The binding site on the small ubiquitin-related modifier of Dendrobium posed a problem of mixed chemistry. Its strands and adjoining helix placed aliphatic and aromatic side chains among acidic and basic ones, so a binder had to cover nonpolar surface while accommodating charges of both signs. All structures and binding outcomes described here were predicted computationally, not measured.

Target sequence: MASTSSKQDKGKSKKRKGEEIISLKVKSKDGEGEEIIYRVNATSKINELKKDYSNYQSFPINSIDFFFNGREIRDEDTPEQLKMKDGDEIEALIQ

Starting nanobody (VHH) sequence: EVQLVESGGGLVQPGGSLTLSCAASGSISSYSTMAWYRQAPGKKRELVAGIHSDGAESYADSVKGRFTISRDNAKNSVYLQMNSLRAEDTAVYYCAVSSTWGAIAEHWGQGTLVTVSS

Residues were numbered sequentially along each chain, not by an antibody scheme. In the starting model, binder Glu57 and Tyr59 in CDR2 and framework Asp61 formed backbone hydrogen bonds with target Arg39, Ile37 and Glu35, respectively. CDR3 met the target helix at Asp52 and Asn55.

## Variant 1: H52Y

The CDR2 mutation H52Y improved predicted binding over the starting design and became the current lead. His52 had made no persistent contact, whereas Tyr52 lay against target Asp52 and hydrogen-bonded to it and to target Tyr56. The longer, hydroxyl-tipped side chain probably brought these polar groups within reach.

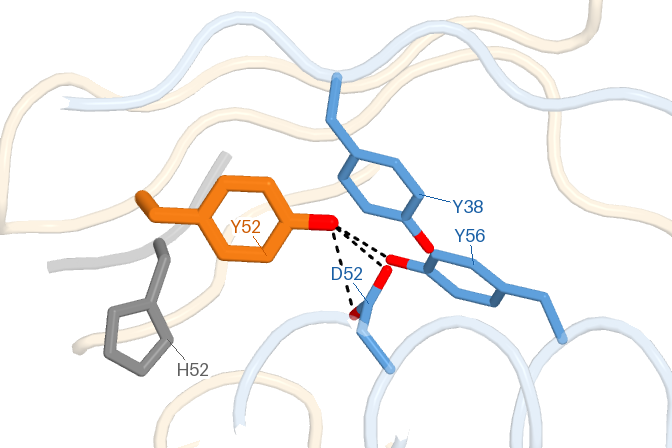
H52Y is shown with the old side chain in gray, the new one in orange, and target Tyr38, Asp52 and Tyr56 in blue. Here and below, any dashes link polar atoms that lie close in one sampled model; the discussion ignores those that don't recur across predictions.

## Variant 2: W101I

Predicted binding was much weaker with W101I in CDR3. Trp101 had rested against target Glu48 and Asp52, and the variant could not be placed reliably on the target. In this background, the broad indole may have provided coverage that isoleucine could not.

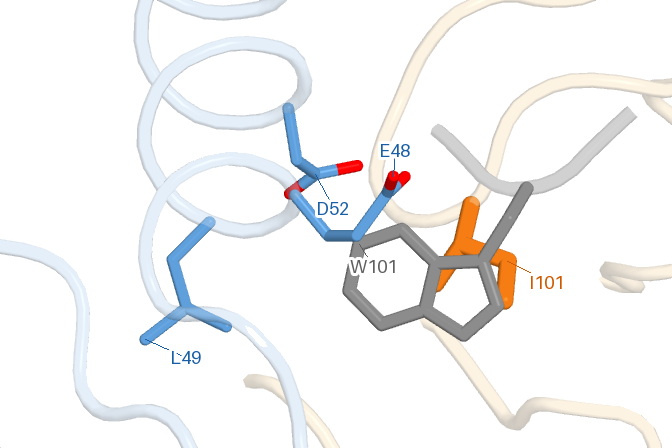
W101I is overlaid on the earlier design's pose beside target Glu48, Leu49 and Asp52.

## Variant 3: E57Y

E57Y in CDR2 was expected to reduce affinity sharply. Glu57 had held target Arg39 through both a backbone hydrogen bond and a salt bridge. No dependable complex emerged with tyrosine, plausibly because a neutral ring could not replace the charge pair.

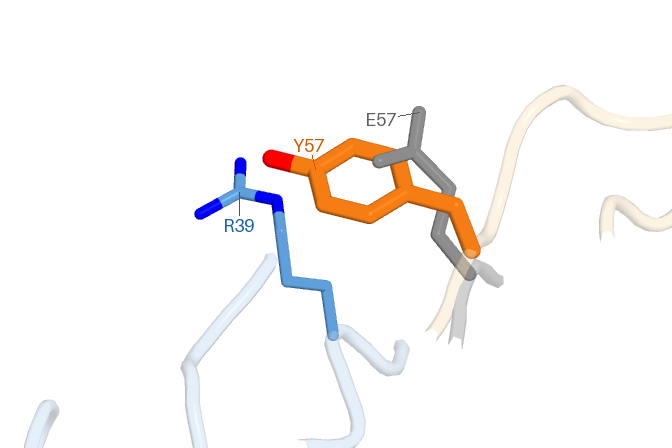
E57Y is superimposed on the earlier design's pose next to target Arg39.

## Variant 4: I104P

I104P in CDR3 strengthened predicted binding and was carried forward. Both isoleucine and proline only grazed target Asn55, so local contacts did not explain the gain. Elsewhere, binder Asp61 and Ser62 acquired hydrogen bonds to target Glu34. Proline restricts the backbone and may have altered how the nanobody was seated.

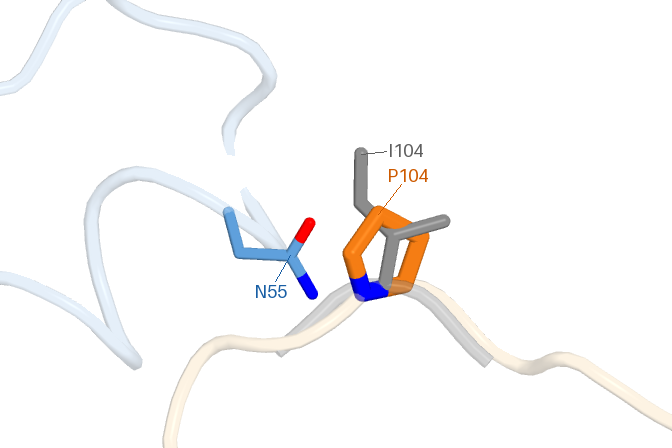
I104P is shown near target Asn55.

## Variant 5: S58F

With S58F in CDR2, predicted binding was greatly reduced. Ser58 had sat against target Tyr38, between two binder residues that paired with the target backbone. The variant had no reliable binding geometry, suggesting that a rigid phenyl ring was too bulky for this closely fitted stretch.

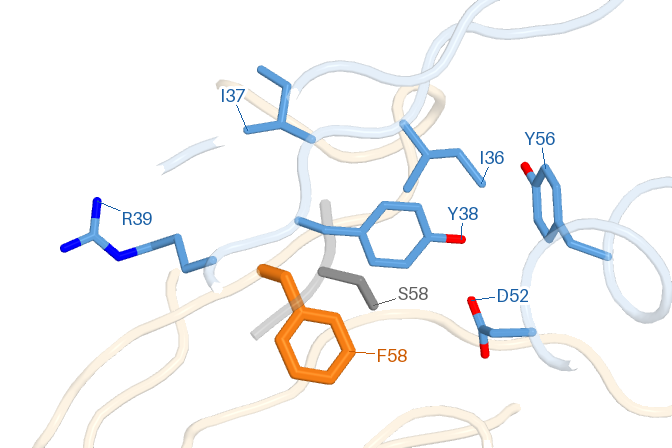
S58F is shown among target residues including Ile36, Tyr38, Asp52 and Tyr56.

## Variant 6: D54L

The CDR2 mutation D54L made predicted binding far weaker. Asp54 had only brushed target Ser44, a contact too marginal to explain why no credible complex was obtained. Leucine may have been poorly suited to the loop's conformation or its exposure to water.

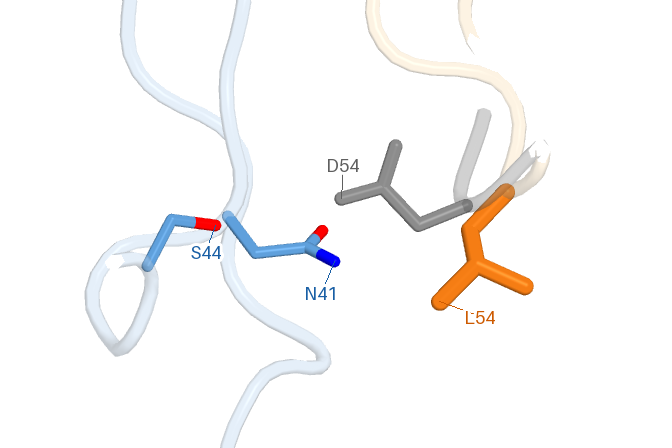
D54L is laid onto the earlier design's pose near target Asn41 and Ser44.

## Variant 7: D54H

D54H was expected to reduce affinity severely. Histidine, like leucine, left the binding orientation uncertain, although Asp54 had scarcely reached target Ser44. Since histidine is polar, hydrophobicity alone was an unlikely cause. A preference for small residues that suit turns would fit both results.

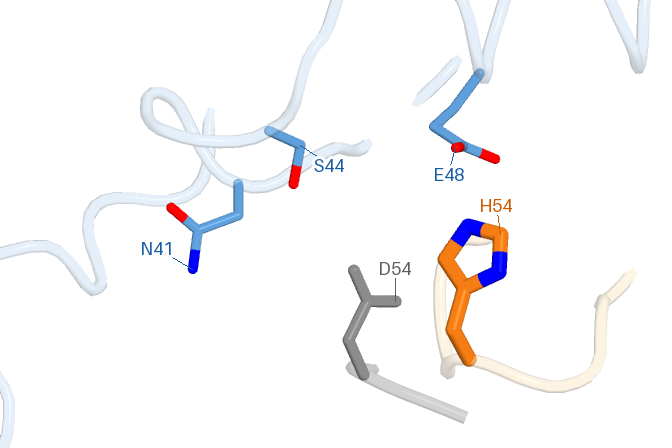
D54H is shown with target Asn41, Ser44 and Glu48.

## Variant 8: E57R

Predicted binding fell steeply with the charge reversal E57R. The mutation replaced the salt-bridge partner of target Arg39 with another positive charge, and no trustworthy complex resulted. Together with E57Y, this suggested that the acidic side chain mattered in addition to the backbone pairing.

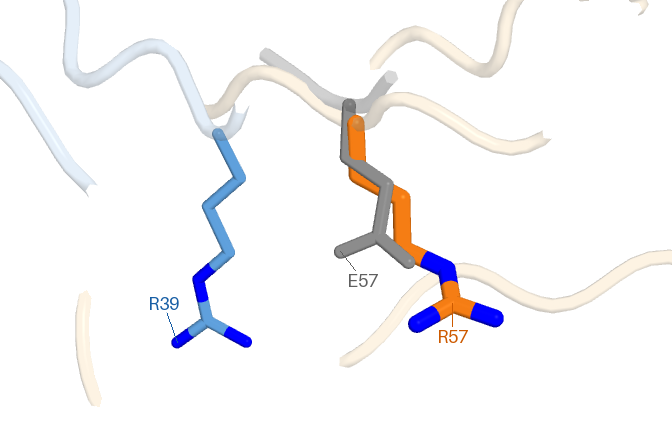
E57R is overlaid on the earlier design's pose with target Arg39.

## Variant 9: A56M

A56M in CDR2 was expected to enhance affinity and joined H52Y and I104P in the current lead. Ala56 had contacted only target Val40, while Met56 also reached Tyr38 and Leu49. Its long, flexible side chain appeared to suit this nonpolar patch between strand and helix. Binder Trp101 meanwhile gave up contacts with the same Tyr38 and Leu49.

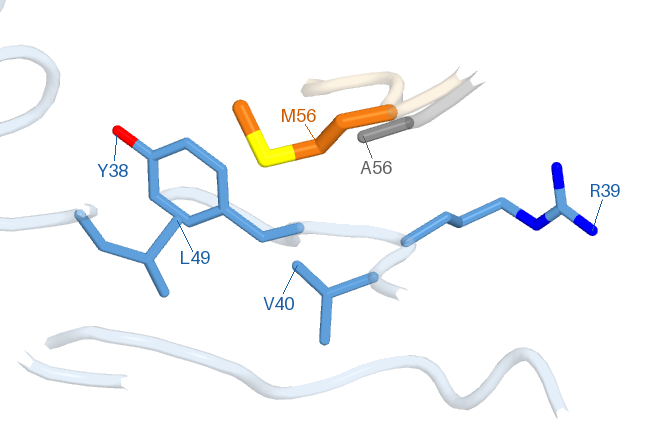
A56M is shown with target Tyr38, Arg39, Val40 and Leu49.

## Variant 10: M34L, D54G and W101I

Combining M34L, D54G and W101I improved predicted binding, and all three were retained. Binder positions 34, in CDR1, and 54 had no persistent target contact before or after, and Ile101 lay against target Asp52 as tryptophan had. The contacts did not explain the gain, and no single mutation could be credited.

W101I had been strongly unfavorable in an earlier background. Met56 may since have made the large indole dispensable by covering target Tyr38 and Leu49, or the accompanying mutations may have compensated.

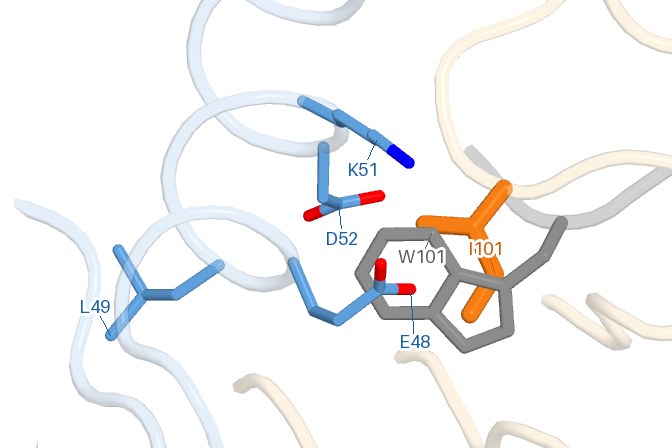
W101I is shown beside target Glu48, Leu49, Lys51 and Asp52.

## Variant 11: S58K

S58K weakened predicted binding. Lys58 kept the contact with target Tyr38, reached Ile36 and formed a salt bridge with Asp52, while CDR3 gained contacts along the target helix. However, binder Leu47 lost its packing against target Ile36. That loss, or the cost of confining a long charged side chain, may have outweighed the additions.

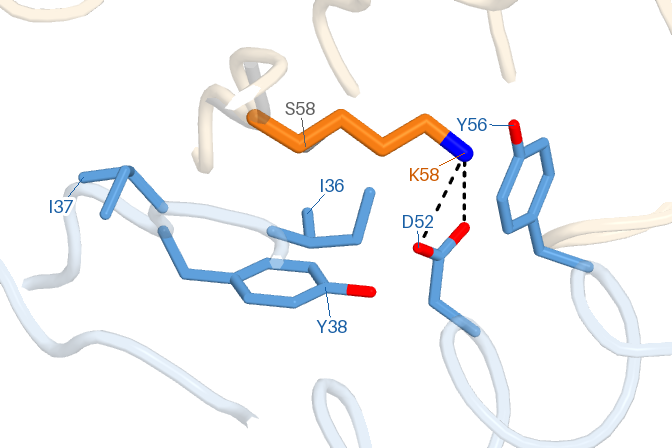
S58K is shown among target residues including Ile36, Tyr38 and Asp52.

## Variant 12: Y59I

Predicted binding was essentially unchanged by Y59I in CDR2, and the current lead kept tyrosine. Both residues made the same backbone hydrogen bond with target Ile37, suggesting that this position contributed mainly through its main chain.

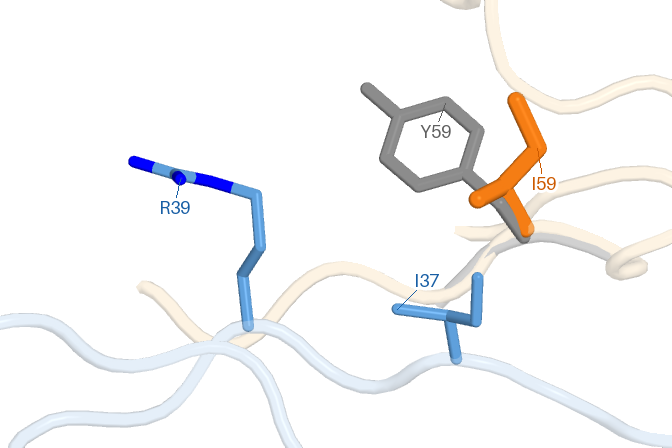
Y59I is shown next to target Ile37 and Arg39.

## Variant 13: I101F

I101F greatly reduced predicted binding. Ile101 had rested on target Asp52, whereas Phe101 lay against Glu48 and Lys51 instead. Size alone was an unlikely explanation, because the larger tryptophan had served in earlier leads. Tryptophan had also contacted target Asp52, so losing that contact may have mattered.

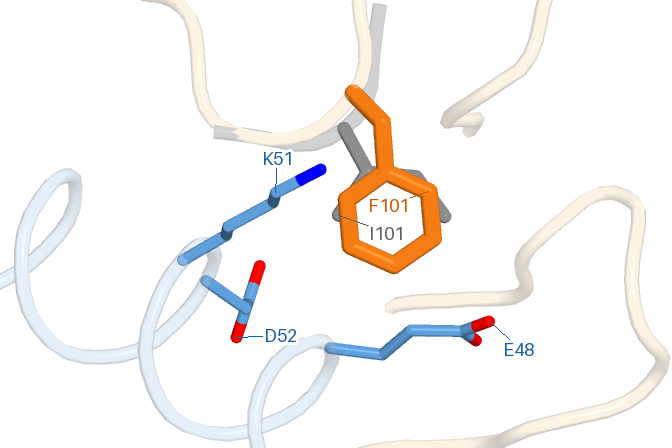
I101F is shown with target Glu48, Lys51 and Asp52.

## Variant 14: Y52H

The reversion Y52H left predicted binding about the same, so Tyr52 stayed. Histidine lacked tyrosine's hydrogen bond to target Asp52 but now packed against that residue, unlike in the starting design. Tyrosine's early advantage therefore seemed to depend on the surrounding sequence.

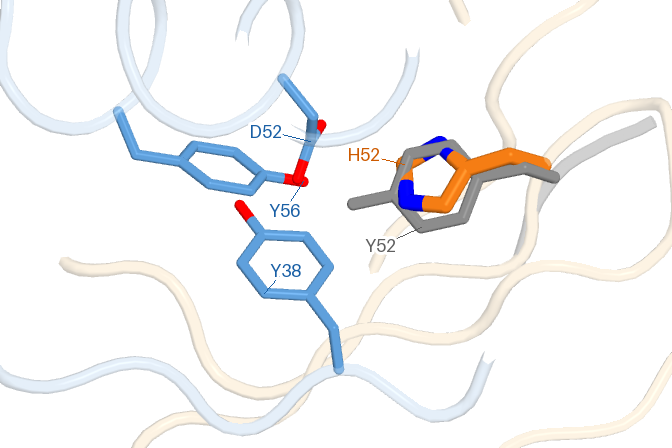
Y52H is shown beside target Tyr38, Asp52 and Tyr56.

## Variant 15: M56V

M56V was expected to cause a large drop in affinity. Valine still touched target Tyr38, Val40 and Leu49, and binder Thr33 and Gly102 gained hydrogen bonds to target Asn55. However, binder Leu47 lost contact with target Ile36, and target Asp52 lost both its hydrogen bond from Tyr52 and its packing with Ile101. The shorter, branched side chain may have reached the patch only by shifting the rest of the interface.

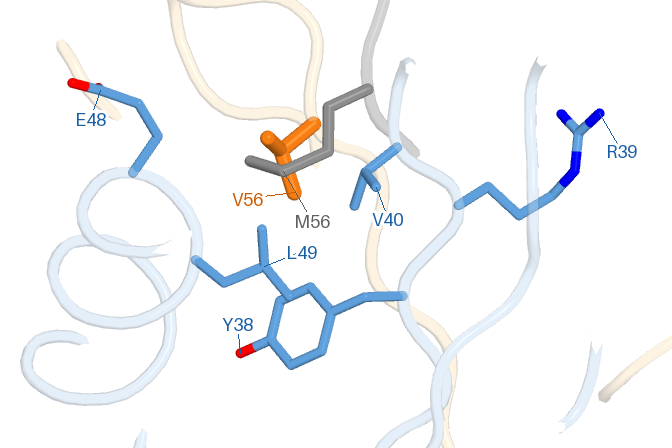
M56V is shown among target residues including Tyr38, Val40 and Leu49.

## Variant 16: M56A, S58A and P104I

Predicted binding was far weaker when M56A, S58A and P104I were combined. In the current lead, Met56 had covered the nonpolar patch, Ser58 had met target Tyr38, and Pro104 had skimmed target Asn55. The variant yielded no reliable complex. Undoing two earlier gains was a plausible cause, but the effect of S58A could not be separated from theirs.

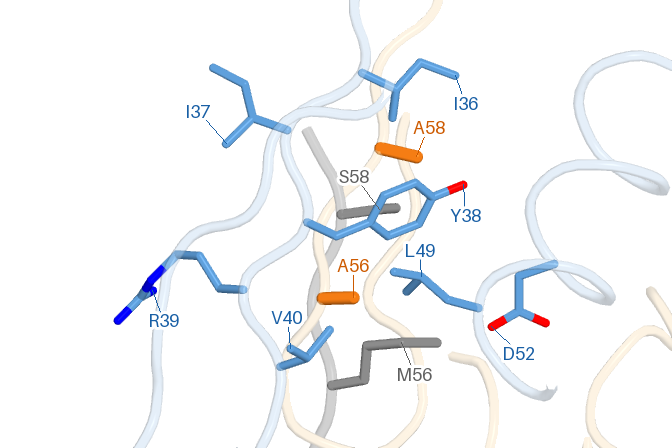
M56A and S58A are shown with target residues including Ile36, Tyr38, Val40 and Leu49.

## The resulting design

The best design overall was variant 10, which carried M34L, H52Y, D54G, A56M, W101I and I104P. Its predicted binding was much stronger than that of the starting nanobody, and its interface was modelled with confidence.

Final sequence: EVQLVESGGGLVQPGGSLTLSCAASGSISSYSTLAWYRQAPGKKRELVAGIYSGGMESYADSVKGRFTISRDNAKNSVYLQMNSLRAEDTAVYYCAVSSTIGAPAEHWGQGTLVTVSS

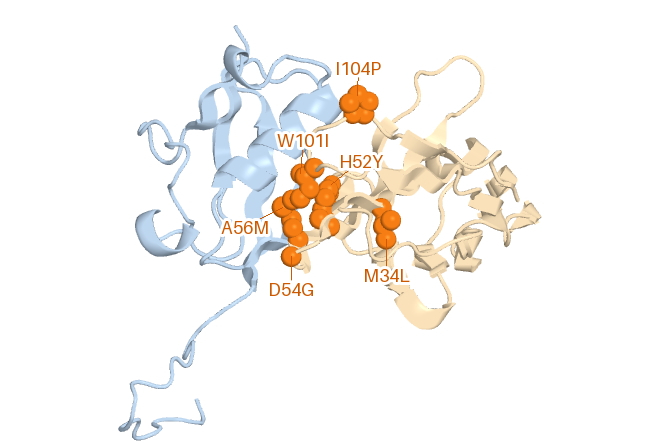
The final complex is shown with the target in pale blue, the binder in pale orange, and side chains that differ from the start as orange spheres.

## What the predictions favored

The predictions favored a binder whose residues 57, 59 and 61 paired with the target backbone, reinforced by salt bridges from Glu57 to target Arg39 and from Asp61 to target Lys25. Position 57 appeared to need its negative charge, while position 59 accepted tyrosine or isoleucine. Framework Leu47 covered target Ile36 and Tyr56, and two variants with weaker predicted binding lost the Ile36 contact.

Binder position 56 did best with long, flexible, nonpolar methionine against target Tyr38, Val40 and Leu49, and position 58 with small serine. Target Asp52 was best served by tyrosine or, in the final background, histidine at binder position 52, together with isoleucine at 101, which was acceptable only alongside other mutations. Proline at 104 and aspartate or glycine at 54 were favored, probably for reasons of loop shape.

The predictions argued against tyrosine or arginine at 57, phenylalanine or lysine at 58, leucine or histidine at 54, shorter side chains at 56, and phenylalanine at 101. They also cautioned against gaining new contacts at the expense of established packing.